The target is an AMP-binding enzyme C-terminal domain-containing protein from Actinomycetota.

Target sequence: MVQDRGLCSLDEEGRVTYHGRIKDMLKVGGENVAAVEIEGFLSHHPAIQLAQVVSAPDNKYVEVPAAFIQLKEGMSSTENEIIEFCKGQLSSFKIPRYVRFVTEWPMSATKIQKIRLREQIAAEIRG

Starting antibody Fv, numbered sequentially along each chain: VH: QVHLQQSGAELMKPGASVKISCKATGYTFTIGTMEWVKQRPGHGLEWLGEILPKVGIAHYNEKFKGKATFTTDTSSNTAYMQLSSLTSEDSAVYYCSRSDFRKKFSYWGQGTSVTVSS VL: DIVMTQATPSIPVTPGESVSISCRSNKSLLDYLGDNELYWFLQRPGQSPRLLIFRASNRASGVPDRFSGSGSGTAFTLRISRVEAADVGIYFCLQDVSLPPTFGAGTKLELK

Folding the sequences together gives this model.
């Protein structure tokens, strides 16, 4: 089961009453943040088709959010545009430090492999 | 254009519970968080917590955990805060607040006075 | 919790004067994006708080340019030039760099 994109393939409908486990948690400077909080907010961005949020390593905060974004067909955006979209709407520790754009998701069967995204951003930061 | 309309003043007995509403208009209710703030004379302003209506996730100030419970009804664009086991310490004005683009705490409800008396 | 200190509880002022209101924190308010998460509010008698300044130095919509914010890290200032009668009230600072967001105790601006 991909528990959905935030929780099981579904977030903006049918699952309004969903109270399932929040499995993707980040700890940003000691603050607990569910990835779905950030992903749910980003789904309101007019250019975003799908966002997946993972933790990225940080020397000061231990973890910071990293957002991987698939844009809608024909749309464009930048890392800074996405970050600025979040400012004022999310608490500062929930705002993605890093934004990366993808055209293909790392998949296992029908499930997005967030571990691969986490590995990608961690390697970028080290390298 | 953003407007937050809170429910009216409440006079409550100790030990009871009260539920305060905050109806939002002029923006997409599920964007961003709804904040709750307590103001008592002599104690200033205290953040109670926040809820993200999109997914129903709340963060509470540890001081008020177990005292306050946040819910939302997205069909009516209304946020709720329930205060349980009321004592005189809960007598205060309670505000809901939300952000405008880039400006957190931009809009505030008019406040709901809760008075707990014996 | 981050402690926000407004050392001056009240400032008497004559209309037309300029005034500065101070706010200090016991920890840096700088976030990992390089913004200082410091906010200023005015609460006039009988009213809800009104956002004046967000992220230390940015004026909120409808706030006159005679209000300005400055500072970084742990020390912040709200400056009001040419104070008007409508500016009386209590000014609060707030940090939102970590949970729980915390307010200063307020500085009351009152006419002499």

All structures and outcomes here are computed predictions, not measurements, and real binding may differ.

## Mutant 1

Judge heavy Gly32 to Met: does predicted binding drop?

Result: Yes, sharply. This CDR-H1 glycine only grazes target Phe41 and Gln89, and with methionine the model cannot place the antibody reliably. There may be no room for a long side chain. The starting design remains the running best.

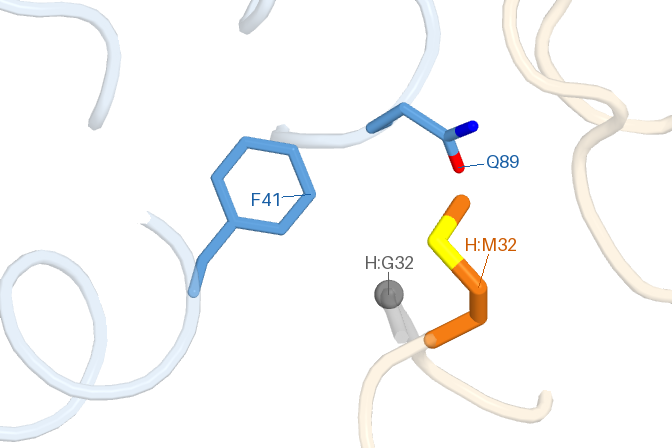
Heavy Gly32 to Met, laid onto the earlier pose near target Phe41 and Gln89, with the old side chain gray, the new one orange and target residues blue. Here and below, any dashes link polar atoms that lie close in one sampled model; some don't hold up in repeat predictions, and the text doesn't count them.

## Mutant 2

Following heavy Arg98 to Tyr, how does predicted binding compare with the running best?

Result: It is far worse. The arginine makes only slight contact with target Gln89, yet the mutant has no dependable binding position. So little contact does not explain the loss; perhaps arginine supports the shape of CDR-H3.

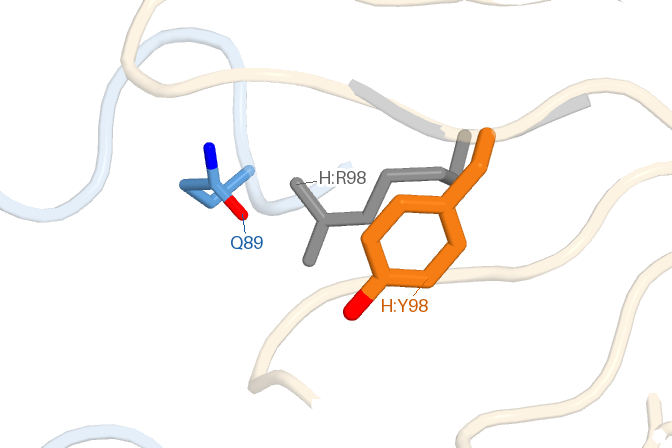
Heavy Arg98 to Tyr, with target Gln89.

## Mutant 3

Good or bad for predicted binding: light Leu33 to Phe with light Asp35 to Glu?

Result: Very bad. In CDR-L1, Leu33 nestles against target Ile83, Ile95 and Arg97, while Asp35 forms a salt bridge with target Lys87. The mutant's placement is uncertain. Both substitutions keep the general chemistry but add size, suggesting a tight fit, though either could be responsible.

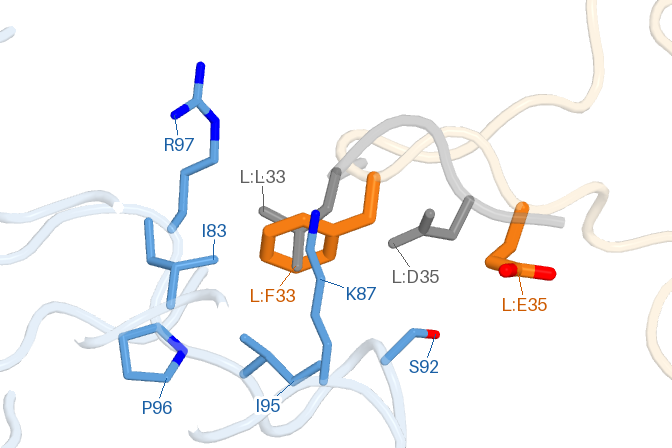
Light Leu33 to Phe and Asp35 to Glu, with target residues including Ile83, Lys87, Ile95 and Arg97.

## Mutant 4

Consider heavy Thr33 to Phe with light Arg55 to Glu: does predicted binding fall?

Result: Yes, steeply. Heavy Thr33 brushes target Gln89 and light Arg55 rests against target Lys87, but the mutant yields no trustworthy complex. The ring may crowd the interface, or the charge reversal may disturb nearby acidic light-chain residues.

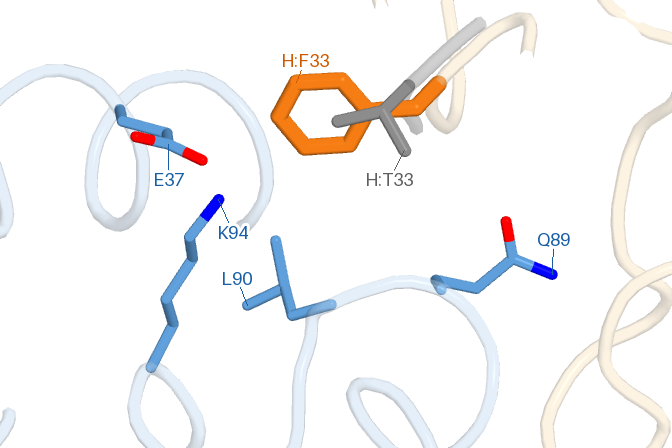
Heavy Thr33 to Phe, with target Glu37, Gln89, Leu90 and Lys94.

## Mutant 5

After heavy Ile31 to Phe and light Asp96 to Glu, how does the antibody compare with the running best?

Result: It is predicted to bind better. Heavy Ile31 lies against target His44 alone, whereas phenylalanine also reaches Phe41, Phe85 and Gln89, a largely aromatic patch that suits a ring. Light Glu96 keeps the backbone hydrogen bond to target Ser92, and its longer side chain adds bonds to Ser91 and the Ser92 backbone.

Heavy Thr30 loses a hydrogen bond to target His44, and light Asp31 loses contact with target Ser92. Either substitution could drive the gain, and both enter the running best.

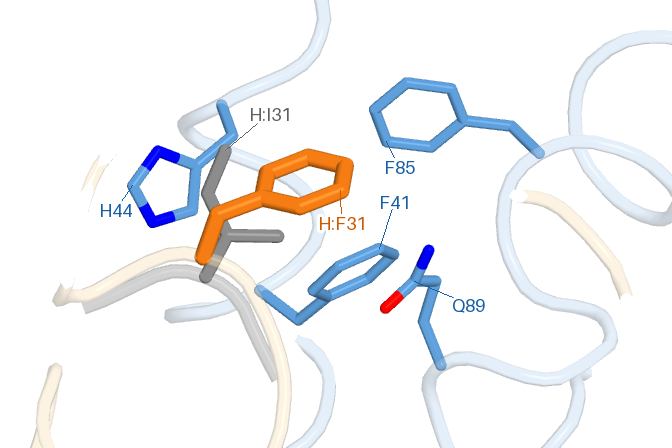
Heavy Ile31 to Phe, with target Phe41, His44, Phe85 and Gln89.

## Mutant 6

Is heavy Phe31 to Tyr with light Leu33 to Ala good or bad for predicted binding?

Result: Very bad. The model finds no convincing arrangement. Tyrosine brings a hydroxyl to the aromatic patch, while alanine removes most of the side chain lying against target Ile83, Ile95 and Arg97. Either could be costly.

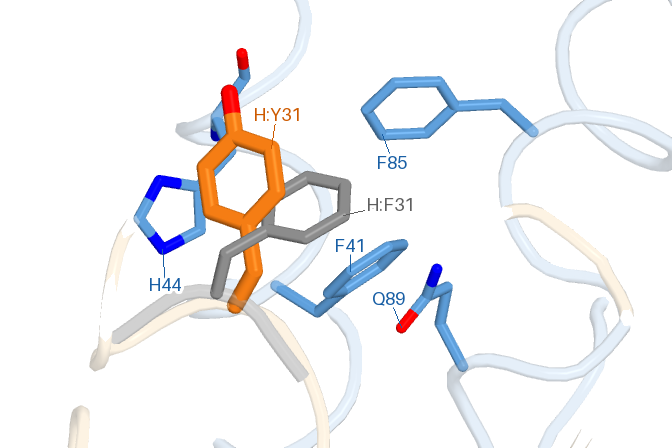
Heavy Phe31 to Tyr, laid onto the earlier pose beside target Phe41, His44, Phe85 and Gln89.

## Mutant 7

Judge heavy Arg98 to Gln with light Tyr32 to Gly: does predicted binding drop?

Result: Yes, greatly, and the docking becomes unreliable. Light Tyr32 sits among target Tyr61, Val64, Phe93, Ile95 and Arg97 and hydrogen-bonds to the backbone of Ser92, Phe93 and Ile95. Glycine removes this apparent anchor. However, replacing heavy Arg98 alone was also damaging, so the blame cannot be assigned.

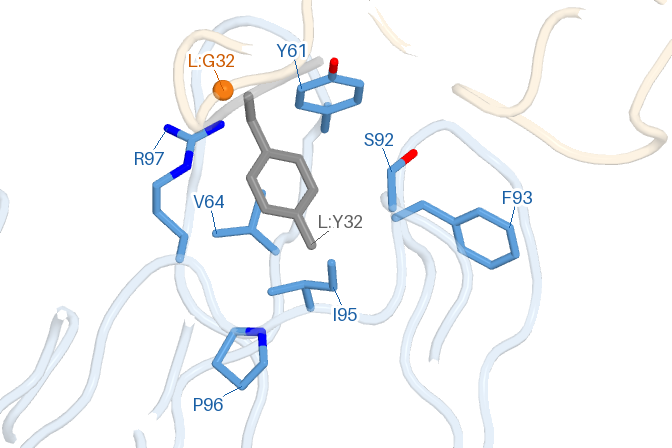
Light Tyr32 to Gly, with target residues including Tyr61, Val64, Phe93, Ile95 and Arg97.

## Mutant 8

Following light Glu37 to Asp, how does predicted binding compare with the running best?

Result: It is comparable. Glutamate leans against target Ser92, and the shorter aspartate hydrogen-bonds to it instead. The two contacts seem about equally useful, and Glu37 stays.

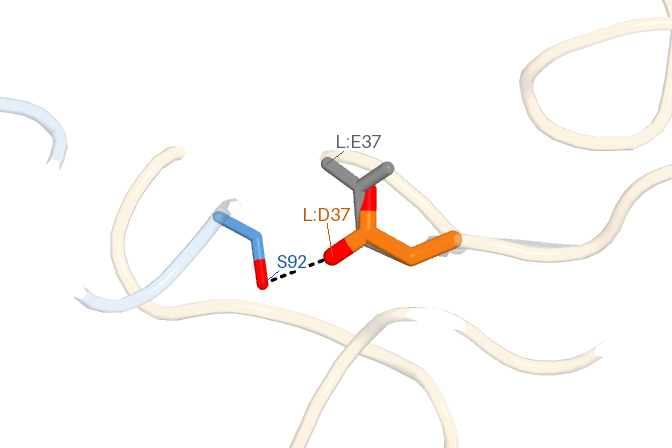
Light Glu37 to Asp, with target Ser92.

## Mutant 9

Good or bad for predicted binding: heavy Phe31 to Met with heavy Phe101 to Tyr?

Result: Neither. Methionine retains only target Phe85 from the ring's contacts, but heavy Thr30 regains its hydrogen bond to target His44, perhaps compensating. Heavy position 101 skims target Glu84 and Gln89 with either ring. Neither substitution is kept.

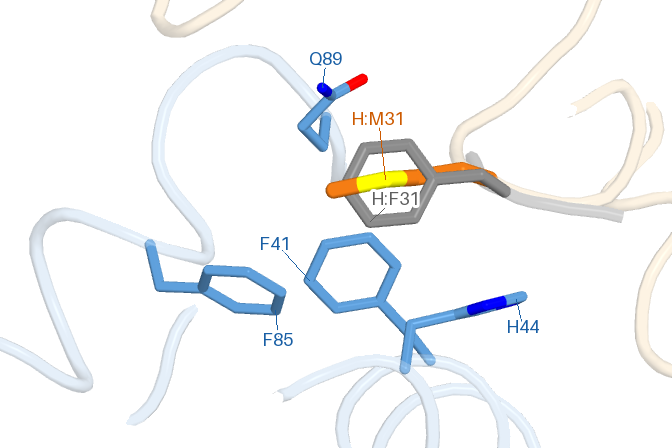
Heavy Phe31 to Met, with target Phe41, His44, Phe85 and Gln89.

## Mutant 10

Consider heavy Lys104 to Asn with light Glu37 to Gln: does predicted binding fall?

Result: No, it holds steady. The lysine contacts target Gly88 and hydrogen-bonds to Ser91, while the shorter asparagine hardly reaches Gly88. Heavy Ser99 also loses a bond to target Gln89. Light Gln37 still meets target Ser92. The lost bonds and charges appear dispensable in this combination, and the running best is unchanged.

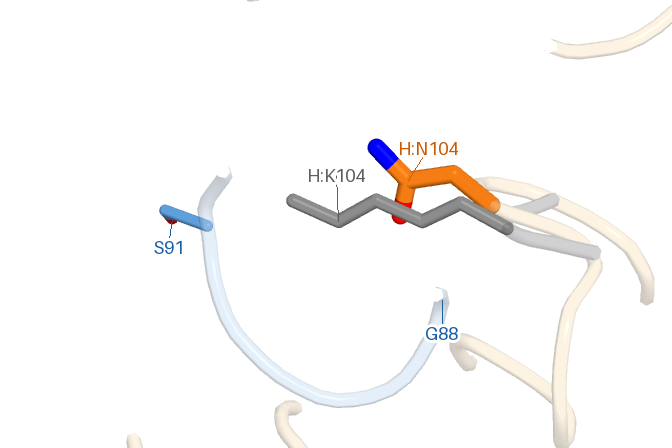
Heavy Lys104 to Asn, with target Gly88 and Ser91.

## Mutant 11

After heavy Gly56 to Asp and light Leu99 to Glu, how does the antibody compare with the running best?

Result: It is predicted to bind better. Heavy position 56 has no lasting target contact either way. Light Glu99 keeps leucine's contact with target Phe93 and backbone bond to target Glu31, but places a like charge near Glu31. Light Ser98 gains a hydrogen bond to that same glutamate, while heavy Glu50 loses its bond to target Ser91 and heavy His59 its packing against target Lys94.

These mixed changes do not clearly explain the gain. Both substitutions join the running best.

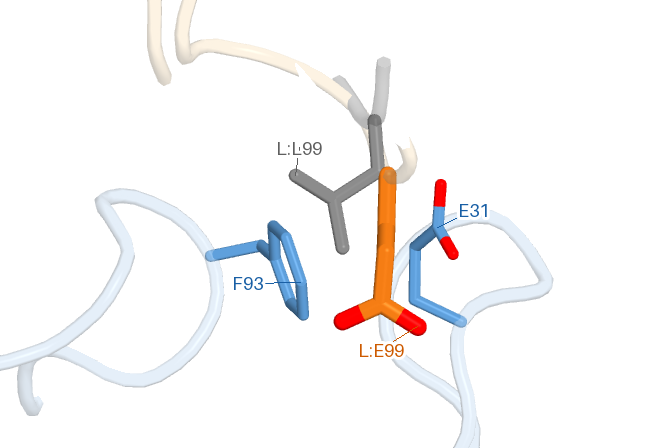
Light Leu99 to Glu, with target Glu31 and Phe93.

## Mutant 12

Is light Ser98 to Phe good or bad for predicted binding?

Result: Bad. Serine hydrogen-bonds to target Glu31, while phenylalanine makes no consistent contact. Heavy His59 regains target Lys94 and light Leu30 a backbone bond to target Tyr61, but these do not make up the loss. A bulky ring may fit this part of CDR-L3 poorly.

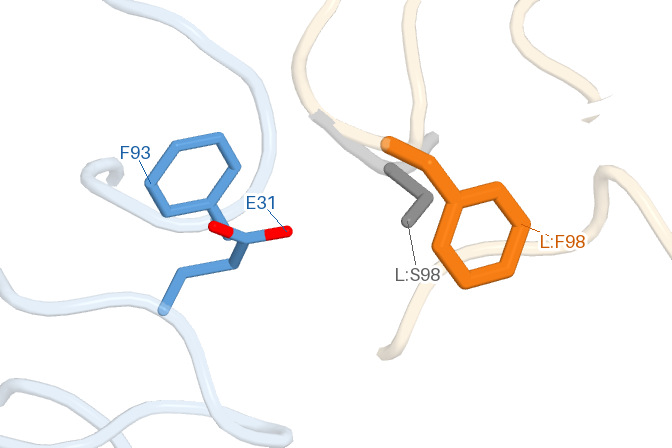
Light Ser98 to Phe, with target Glu31 and Phe93.

## Mutant 13

Judge heavy Thr30 to Asn with light Glu37 to Thr: does predicted binding drop?

Result: Yes, sharply. Heavy Asn30 keeps the backbone bond to target His44 but loses the side-chain one, and light Thr37 scarcely reaches target Ser92. Light Leu30 regains its bond to target Tyr61. Mutant 5 improved despite losing the same His44 bond, so a poor fit of branched threonine at light 37 is plausible, though not isolated.

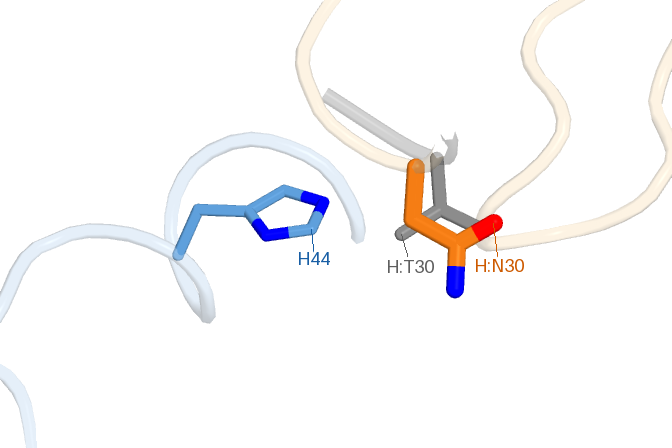
Heavy Thr30 to Asn, with target His44.

## Mutant 14

Following heavy Ser99 to Gly, how does predicted binding compare with the running best?

Result: It is better. Both residues only graze target Gly88 and Gln89, and the changes appear elsewhere. Heavy Thr33 gains hydrogen bonds to the target Gln89 backbone and heavy Glu50 recovers target Ser91, while light Glu96 loses its Ser91 bond. Removing the side chain may let the heavy chain settle closer to this target loop. Gly99 enters the running best.

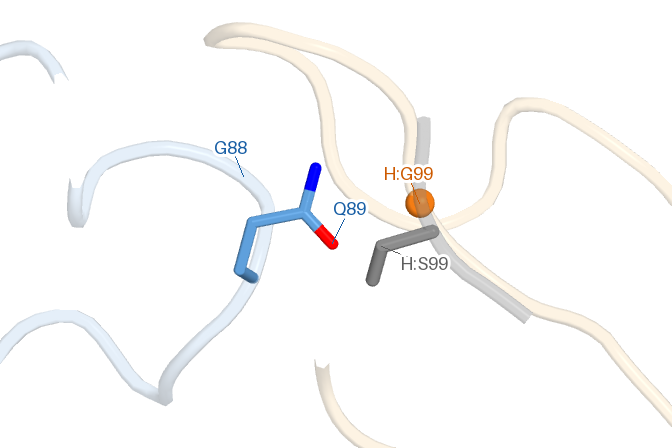
Heavy Ser99 to Gly, with target Gly88 and Gln89.

## Mutant 15

Good or bad for predicted binding: heavy Lys103 to Leu?

Result: Very bad. Either residue makes only glancing contact with target Lys87 and Gly88. However, heavy Thr33 loses its bonds to target Gln89, heavy Thr30 loses one to target His44, and heavy Glu50 approaches the like-charged target Glu37. Heavy Lys104 gains a backbone bond to target Gly88 and light Asp31 contacts target Ser92, suggesting that the whole interface shifts.

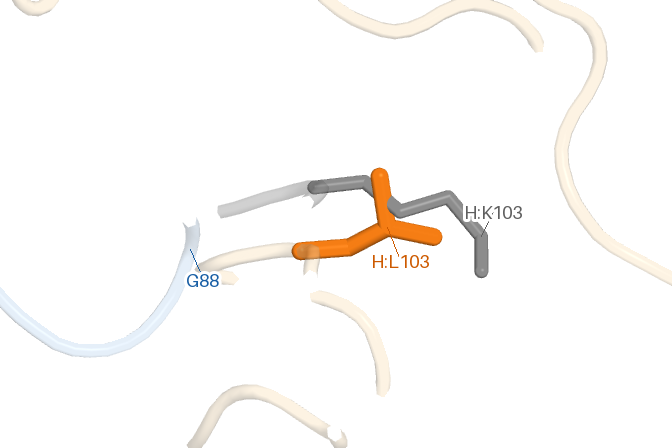
Heavy Lys103 to Leu, with target Gly88.

## Mutant 16

Consider light Ser98 to Gly: does predicted binding fall?

Result: No, it holds steady. Glycine gives up the hydrogen bond to target Glu31 and only brushes Glu31 and Phe93. That bond therefore seems optional, pointing to bulk as phenylalanine's problem here. Ser98 stays.

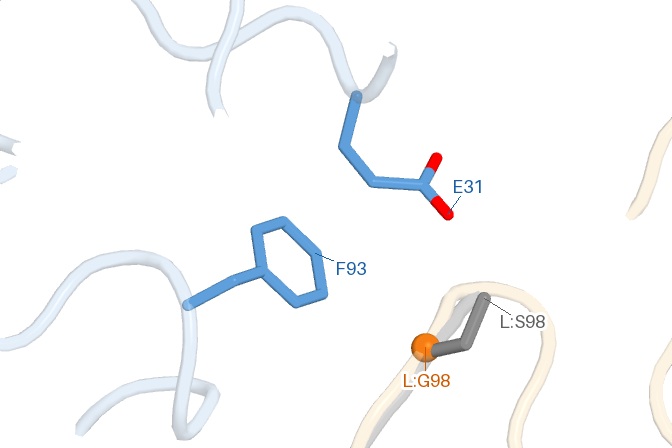
Light Ser98 to Gly, with target Glu31 and Phe93.

## The final design

Mutant 14 is the overall best, with a confidently modelled interface and far better predicted binding than the start. It carries heavy Ile31 to Phe, Gly56 to Asp and Ser99 to Gly, plus light Asp96 to Glu and Leu99 to Glu.

Final sequence: VH: QVHLQQSGAELMKPGASVKISCKATGYTFTFGTMEWVKQRPGHGLEWLGEILPKVDIAHYNEKFKGKATFTTDTSSNTAYMQLSSLTSEDSAVYYCSRGDFRKKFSYWGQGTSVTVSS VL: DIVMTQATPSIPVTPGESVSISCRSNKSLLDYLGDNELYWFLQRPGQSPRLLIFRASNRASGVPDRFSGSGSGTAFTLRISRVEAADVGIYFCLQEVSEPPTFGAGTKLELK

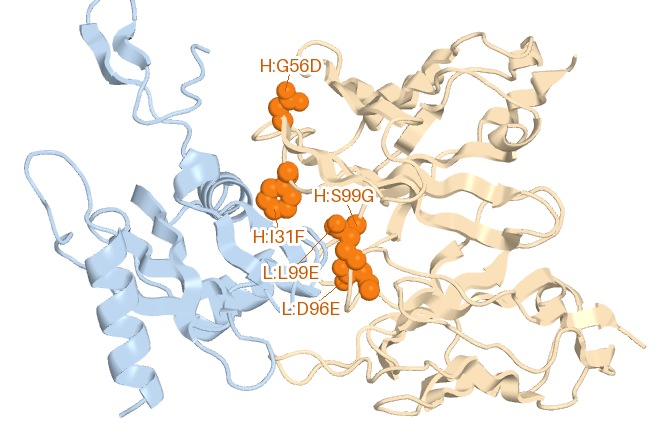
The final complex, with the target pale blue, the antibody pale orange and side chains that differ from the start as orange spheres.

## What this target wants

On the light chain, the predictions favor Tyr32 and Leu33 against the target surface around Ile95 and Arg97, Asp35 opposite target Lys87, and Glu96 reaching target Ser92. On the heavy chain, they favor a hydrophobic residue at 31 near target Phe85, glycine at 99, and Thr33 bonding to the target Gln89 backbone. Heavy Glu50 and His59 supply polar contacts around target Lys94. Of the gains, only heavy Gly99 was tested alone.

The predictions argue against bulk at heavy 32 or light 98, and against replacing heavy Arg98 or Lys103, however slight their contacts look. Paired substitutions also suggest caution in removing light Tyr32 or resizing light Leu33. Light 37 tolerates Glu, Asp or Gln, and light 98 accepts Ser or Gly.